Designing a minibinder against a Down syndrome cell adhesion molecule-like protein

The target is a Down syndrome cell adhesion molecule-like protein from the spider Trichonephila clavata, or possibly one domain of it. The site spans several strands and their adjoining loops.

Target sequence: MAVSWFALSMILFTPSLSLNDVPQIGPFNFPGNIDVGMRASVQCAVMTGEPPFQFSWFKDGHKLADPHGISIGNFGDFISNLIISKVDANSNGNYTCKVSNSAGFDERSAVLSVKGVY

The starting minibinder, 64 residues long: QFDFDFTEEELEQIFEYLFEYFYNNGGRDVEEFLDFFEKYGDFDEDQKERIREAFYYYLDKYDQ

Predicted structure:
């Protein structure tokens, strides 16, 4: 076969840059067995993709803009950490992290269920 | 600056998260872990030594 494995090799080694650039979020879960008055946190970590990233947090479909008792902090450019200092009945809900860049976005959701309240 | 003022407990939680991810993906080598972990920050040599010590602590804990 006259067509060389160099030419085939070159075709196989030219991956799409757009797929490698889109953010991908790692495992996103609250710890189990969270009781009233405990601290809860969850990490929204970008495992692949190109910075800069924009992080957005939502609770039950509503953007978290400046909620009482919830702190959002960044660890470097790749992690946004959501912290609830003392969980209560109002902490229950479905929390979503959305991460975007110029190439696209990813999002993950996790349910927080506080024991002993409703 | 306020966004980066983590407690020791918070920093440990972030470290264990990244360690567990690395470990669950088959990672066992401390220098590979350091290369992975440096995505999340710049560290001087003293900080890298602390990261290595913590890595071995968690590696021993998780290998059980």
């Amino acid at each position: 076969m006259a067509v060389s494995w160099f030419a085939l090799s070159m075709i196989l080694f030219t991956p799409s840059l757009s797929l490698n650039d889109v953010p991908q979020i790692g495992p996103f879960n609250f710890p189990g067995n969270i009781d009233v008055g405990m601290r809860a946190s969850v990490q929204c970590a970008v495992m692949t993709g190109e910075p800069p990233f924009q992080f957005s947090w939502f609770k039950d479909g509503h953007k978290l803009a400046d909620p009482h008792g919830i702190s959002i902090g960044n660890f470097g450019d790749f992690i946004s950490n959501l912290i609830i200092s003392k969980v209560d009945a109002n902490s229950n809900g479905n929390y979503t992290c959305k991460v975007s860049n110029s190439a696209g976005f990813d999002e993950r959701s996790a349910v927080l269920s506080v024991k002993g309240v409703y | 600056q306020f966004d980066f003022d983590f407690t020791e407990e918070e920093l440990e939680q972030i470290f264990e998260y990244l360690f567990e991810y690395f470990y669950n993906n088959g990672g066992r080598d401390v220098e590979e872990f350091l290369d992975f972990f440096e995505k999340y920050g710049d560290f001087d040599e003293d900080q890298k030594e602390r990261i290595r010590e913590a890595f071995y602590y968690y590696l021993d804990k998780y290998d059980q």

The binder's first helix runs from target Arg39 and Ser41 toward Pro27 and Met47, while its second lies against target Phe75 and Phe78. All structures and binding effects here are calculated rather than measured. Each design is compared with the best so far, called the reference.

The first design puts aspartate in place of Glu9, a first-helix residue with no lasting target contact. The mutation is predicted to be neutral and is set aside. Aspartate makes no stable contact either, so shortening this acid probably matters little.

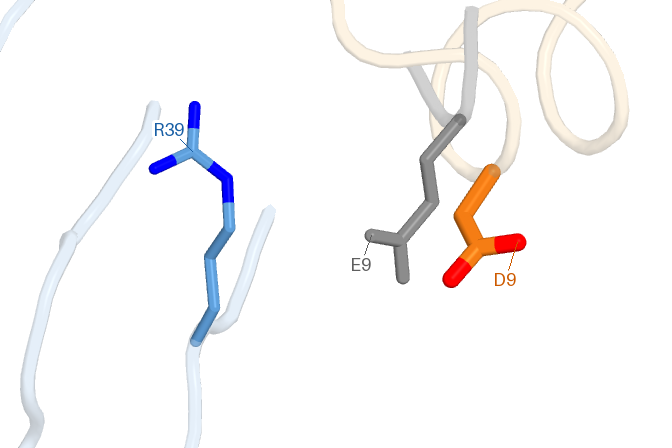
Aspartate in place of Glu9 near target Arg39, with the old side chain gray, the new one orange and the target blue. The close-ups each come from a single predicted structure, whose polar contacts are dashed; the discussion ignores those that don't recur across predictions.

Further along that helix, asparagine goes in place of Tyr21, whose ring rests on target Pro27 and Met47. Computed binding goes down, and tyrosine stays. The variant cannot be placed reliably, but a small amide is plausibly a poor substitute for a broad ring against nonpolar side chains.

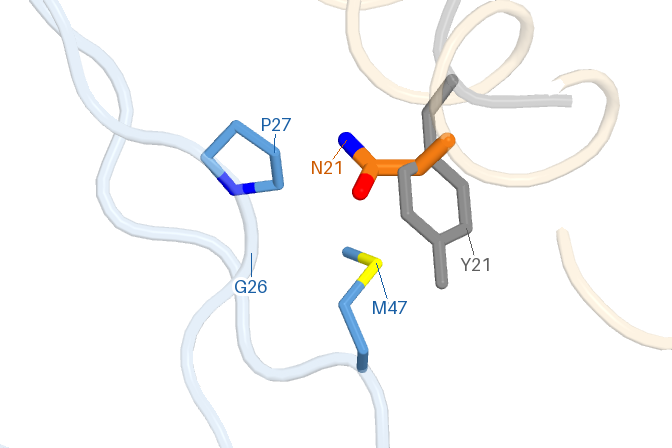
Asparagine in place of Tyr21, with target Gly26, Pro27 and Met47.

Tyrosine in place of Glu9 returns to a position without a steady partner. Computed binding is essentially unchanged, so glutamate remains. The ring does reach target Arg39, but that contact apparently adds little.

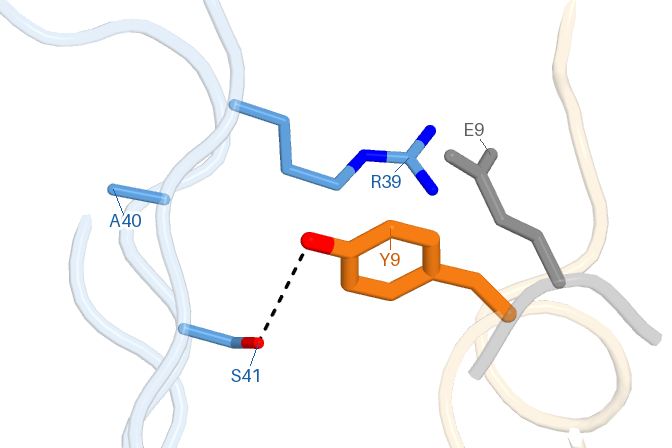
Tyrosine in place of Glu9, with target Arg39, Ala40 and Ser41.

Next is alanine in place of Leu18, which sits in the first helix against target Ile79. The calculation favors this design, and it becomes the reference. The binder shifts, bringing Ala18 onto target Phe78. Binder Glu10 gains a hydrogen bond to target Ser41, and binder Glu20 and Tyr21 reach target Met47 and Val46, respectively. Meanwhile, binder Phe6 and Leu11 leave target Phe75. The smaller side chain may let the helix settle into a better position.

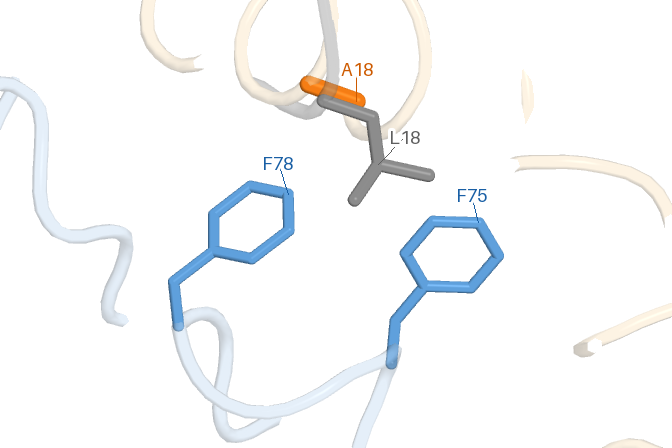
Alanine in place of Leu18, with target Phe75 and Phe78 and the old binder superimposed on the new pose.

In the binder's opening loop, tyrosine goes in place of Asp3, which only grazes target Gly73 and Asn74. The predicted effect is neutral, and the reference stands. The ring finds no lasting partner, which may explain the indifference.

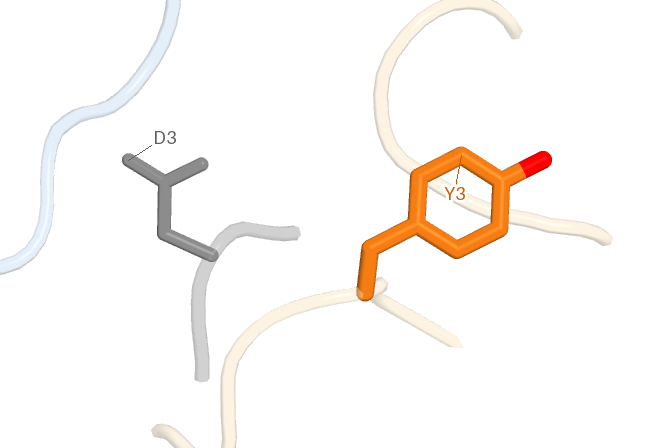
Tyrosine in place of Asp3, with the old binder superimposed on the new pose.

On the second helix, leucine in place of Phe37 changes a residue lying against target Phe75. This design is expected to be a stronger binder and is carried forward. Leucine keeps that contact, while binder Phe15 now meets target Phe75 and binder Tyr40 meets target Phe78. A less bulky hydrophobic residue may leave its neighbors room to fit.

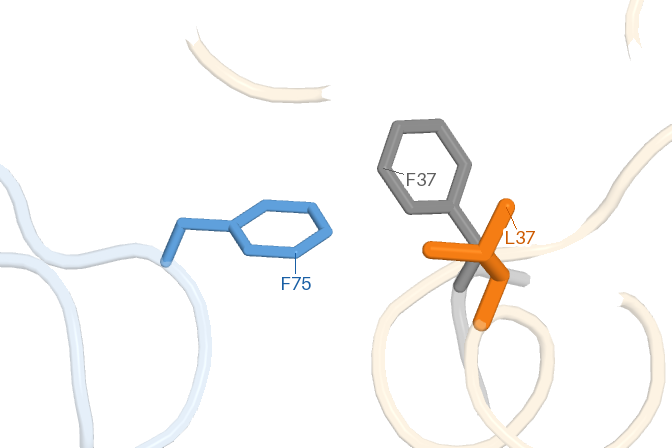
Leucine in place of Phe37, beside target Phe75.

The next design combines isoleucine in place of Glu10, tyrosine in place of Ile14 and lysine in place of Asn24, all on the first helix. Glu10 forms a salt bridge with target Arg39 and a hydrogen bond with Ser41, and Ile14 touches target Phe75. Asn24 hydrogen-bonds to the target's Met47 backbone and leans on Thr48. Computed binding falls sharply, and none is kept. No dependable pose emerges. Lost polar contacts and crowding at position 14 are both plausible causes, but they cannot be separated.

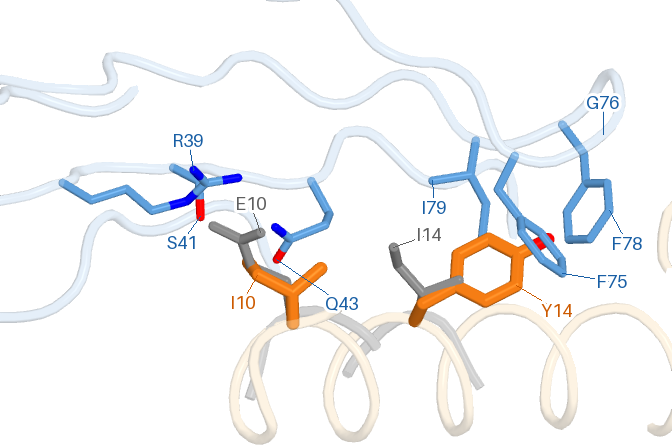
Tyrosine in place of Ile14 and isoleucine in place of Glu10, overlaid on the earlier pose near target Arg39, Ser41 and Phe75.

Arginine then goes in place of Asn25, a first-helix residue with no regular hold on the target. The mutation is predicted to be beneficial and joins the reference. Arginine hydrogen-bonds to the backbone of target Met47 and Gly49 and lies along Thr48. Its length probably carries hydrogen-bond donors to a loop that asparagine cannot reach.

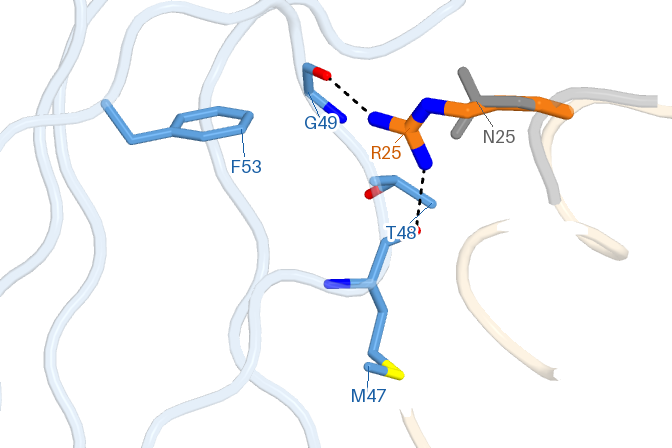
Arginine in place of Asn25, with target Met47, Thr48, Gly49 and Phe53.

Valine in place of Arg25 alters that same link to target Met47, Thr48 and Gly49. The calculation disfavors it, so arginine is retained. Valine makes no persistent contact, consistent with a short side chain unable to form hydrogen bonds.

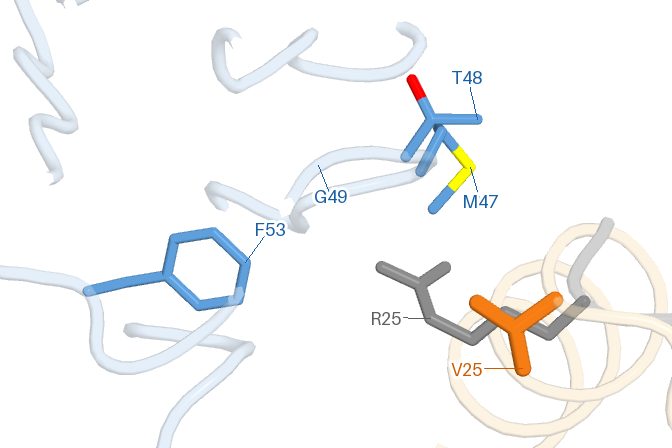
Valine in place of Arg25, with target Met47, Thr48, Gly49 and Phe53.

Another design pairs tyrosine in place of Phe6, a loop residue against target Asn81 and Ile83, with valine in place of Glu20, a first-helix residue against target Met47. Computed binding goes up, and both are kept. Tyr6 preserves the packing and adds a hydrogen bond to target Asn81, while Val20 offers the methionine a nonpolar neighbor. Either or both could account for the gain.

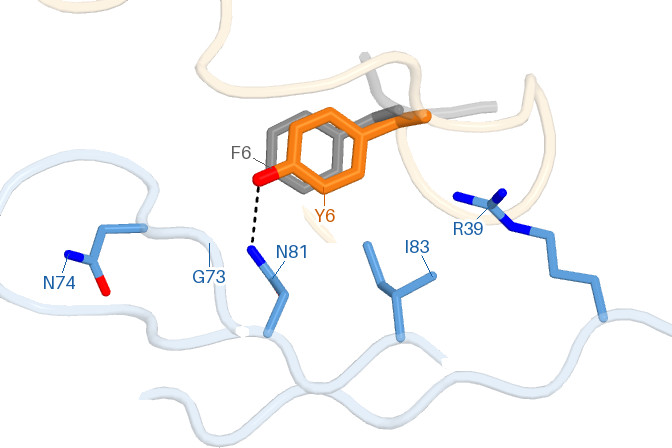
Tyrosine in place of Phe6, with target residues including Asn81 and Ile83.

Arginine in place of Ile14 changes a first-helix contact with target Phe75. The design is expected to be a much weaker binder and is dropped. Its placement is uncertain, but a long, charged side chain is probably hard to accommodate in this hydrophobic spot.

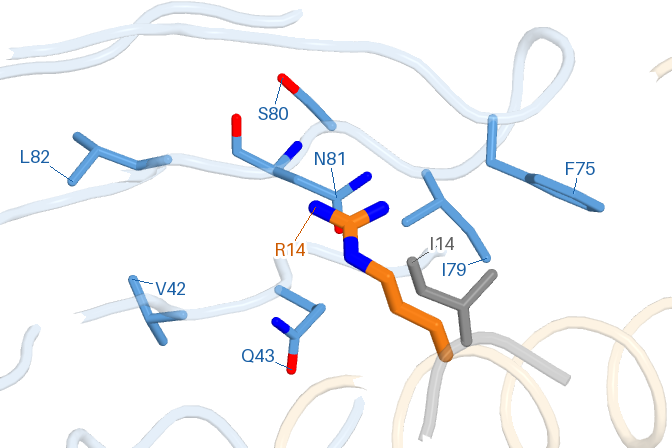
Arginine in place of Ile14, overlaid on the earlier pose near target Gln43, Phe75, Ile79 and Asn81.

Tryptophan in place of Phe4, alanine in place of Glu10 and leucine in place of Tyr40 come together. Phe4, in the opening loop, covers target Ser71, Ile72, Gly73 and Ile83. Glu10 holds target Arg39 and Ser41, and second-helix Tyr40 meets target Phe75, Gly76 and Phe78. The calculation strongly disfavors the combination, leaving the reference unchanged. Trp4 has no stable contact, Ala10 merely brushes target Gln43, and binder Asp5 loses its backbone hydrogen bond to target Arg39. Leu40 keeps the tyrosine's partners, so suspicion falls on the other two mutations, though neither is isolated.

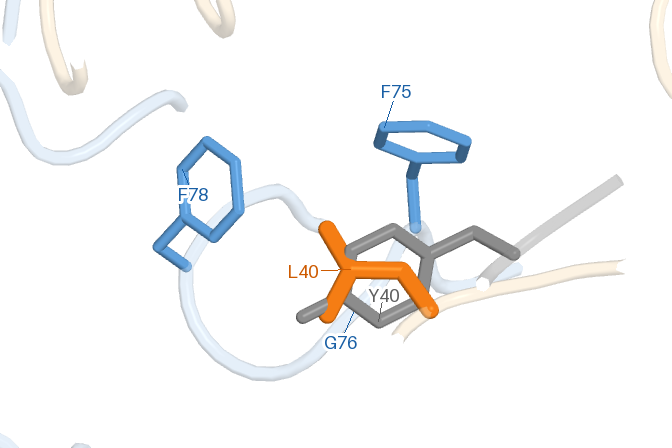
Leucine in place of Tyr40, with target Phe75, Gly76 and Phe78.

Threonine in place of Tyr40 now changes only the residue facing target Phe75, Gly76 and Phe78. It is predicted to be neutral and is not adopted. Threonine loses touch with Phe78, but binder Tyr21 gains target Val46, and binder Arg25 reaches target Pro51 and forms a salt bridge with Glu50. These gains may offset the missing ring.

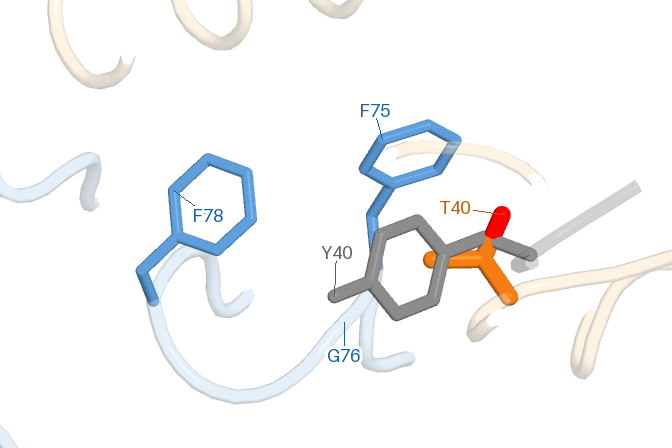
Threonine in place of Tyr40, with target Phe75, Gly76 and Phe78.

Back in the opening loop, asparagine goes in place of Asp3, which skims target Asn74. Computed binding stays about level, and aspartate remains. Like tyrosine here, asparagine has no steady partner, suggesting a peripheral position.

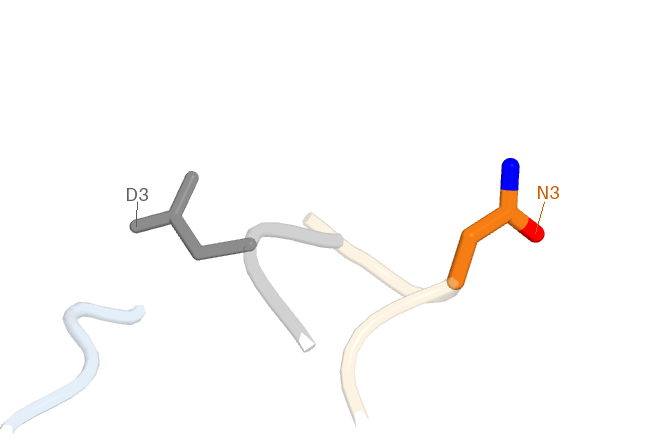
Asparagine in place of Asp3, with the old binder superimposed on the new pose.

Arginine in place of Tyr21 removes a ring that by now rests on target Phe78. The mutation is predicted to be deleterious and is discarded. Arginine hydrogen-bonds to the backbone of target Val46 and Gly49 and touches Phe53 and Phe78. However, binder Arg25 loses its bond to target Gly49 while gaining a salt bridge to Glu50, and binder Phe15 leaves target Phe75. Together with the asparagine result, this suggests that polar contacts do not make up for aromatic packing here.

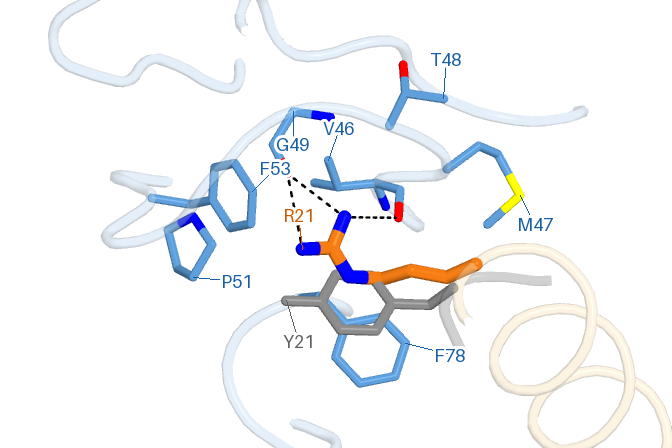
Arginine in place of Tyr21, with target residues including Val46, Gly49, Phe53 and Phe78.

The next design has glycine in place of Tyr17, methionine in place of Leu37 and alanine in place of Gly41. First-helix Tyr17 hydrogen-bonds to the target's Pro27 backbone and lies across Pro27, Gln43, Ala45 and Met47. Leu37 touches target Phe75, while Gly41, in a loop, has no lasting contact. Computed binding rises, making this the reference. Gly17 only grazes target Gln43 and Ile79, Met37 stays on target Phe75, and Ala41 brushes that ring. Binder Gln13 gains a backbone hydrogen bond to target Gln43, and binder Tyr21 reaches target Val46. Binder Tyr6 loses its bond to target Asn81, and binder Phe15 leaves target Phe75. Removing the bulky tyrosine might let the helix approach more closely, but the contacts do not clearly explain the gain, and no single mutation can be credited.

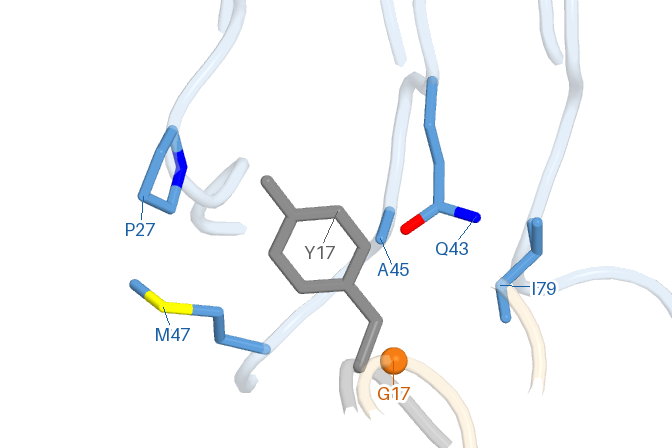
Glycine in place of Tyr17, with target Pro27, Gln43, Ala45, Met47 and Ile79.

That design is the best overall, with a confidently modelled interface and much stronger predicted binding than the start. It carries Tyr6, Gly17, Ala18, Val20, Arg25, Met37 and Ala41.

Final sequence: QFDFDYTEEELEQIFEGAFVYFYNRGGRDVEEFLDFMEKYADFDEDQKERIREAFYYYLDKYDQ

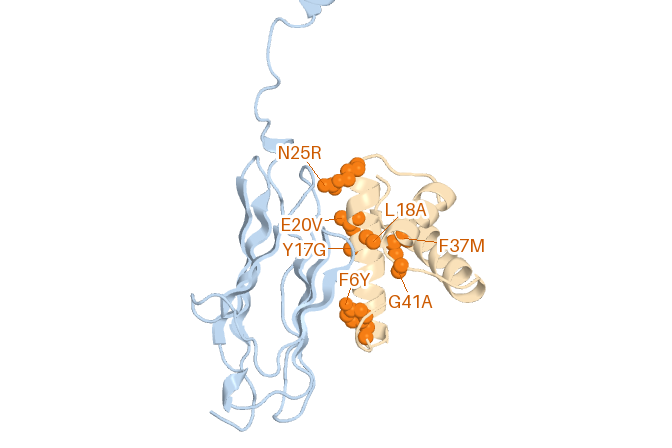
The final complex, with the target pale blue, the binder pale orange and side chains that differ from the start as orange spheres.

The predictions favor a hydrophobic center against target Phe75 and Phe78, with isoleucine at binder position 14, a small residue at 18, an aromatic ring at 21 and leucine or methionine at 37. On one flank, binder Asn24 and the long Arg25 hydrogen-bond to the target loop from Met47 to Gly49, with binder Val20 packed alongside. On the other, binder Glu10 pairs with target Arg39 and Ser41, while rings at binder positions 4 and 6 cover target Ile83. Support for the choices at 4, 6, 10, 17, 20, 24 and 41, and for methionine at 37, comes only from contacts and combined mutations. Positions 3, 9 and 40 tolerate the single replacements tried. The calculations argue against arginine at 14, asparagine or arginine at 21, valine at 25, and combinations that give up the Glu10 salt bridge.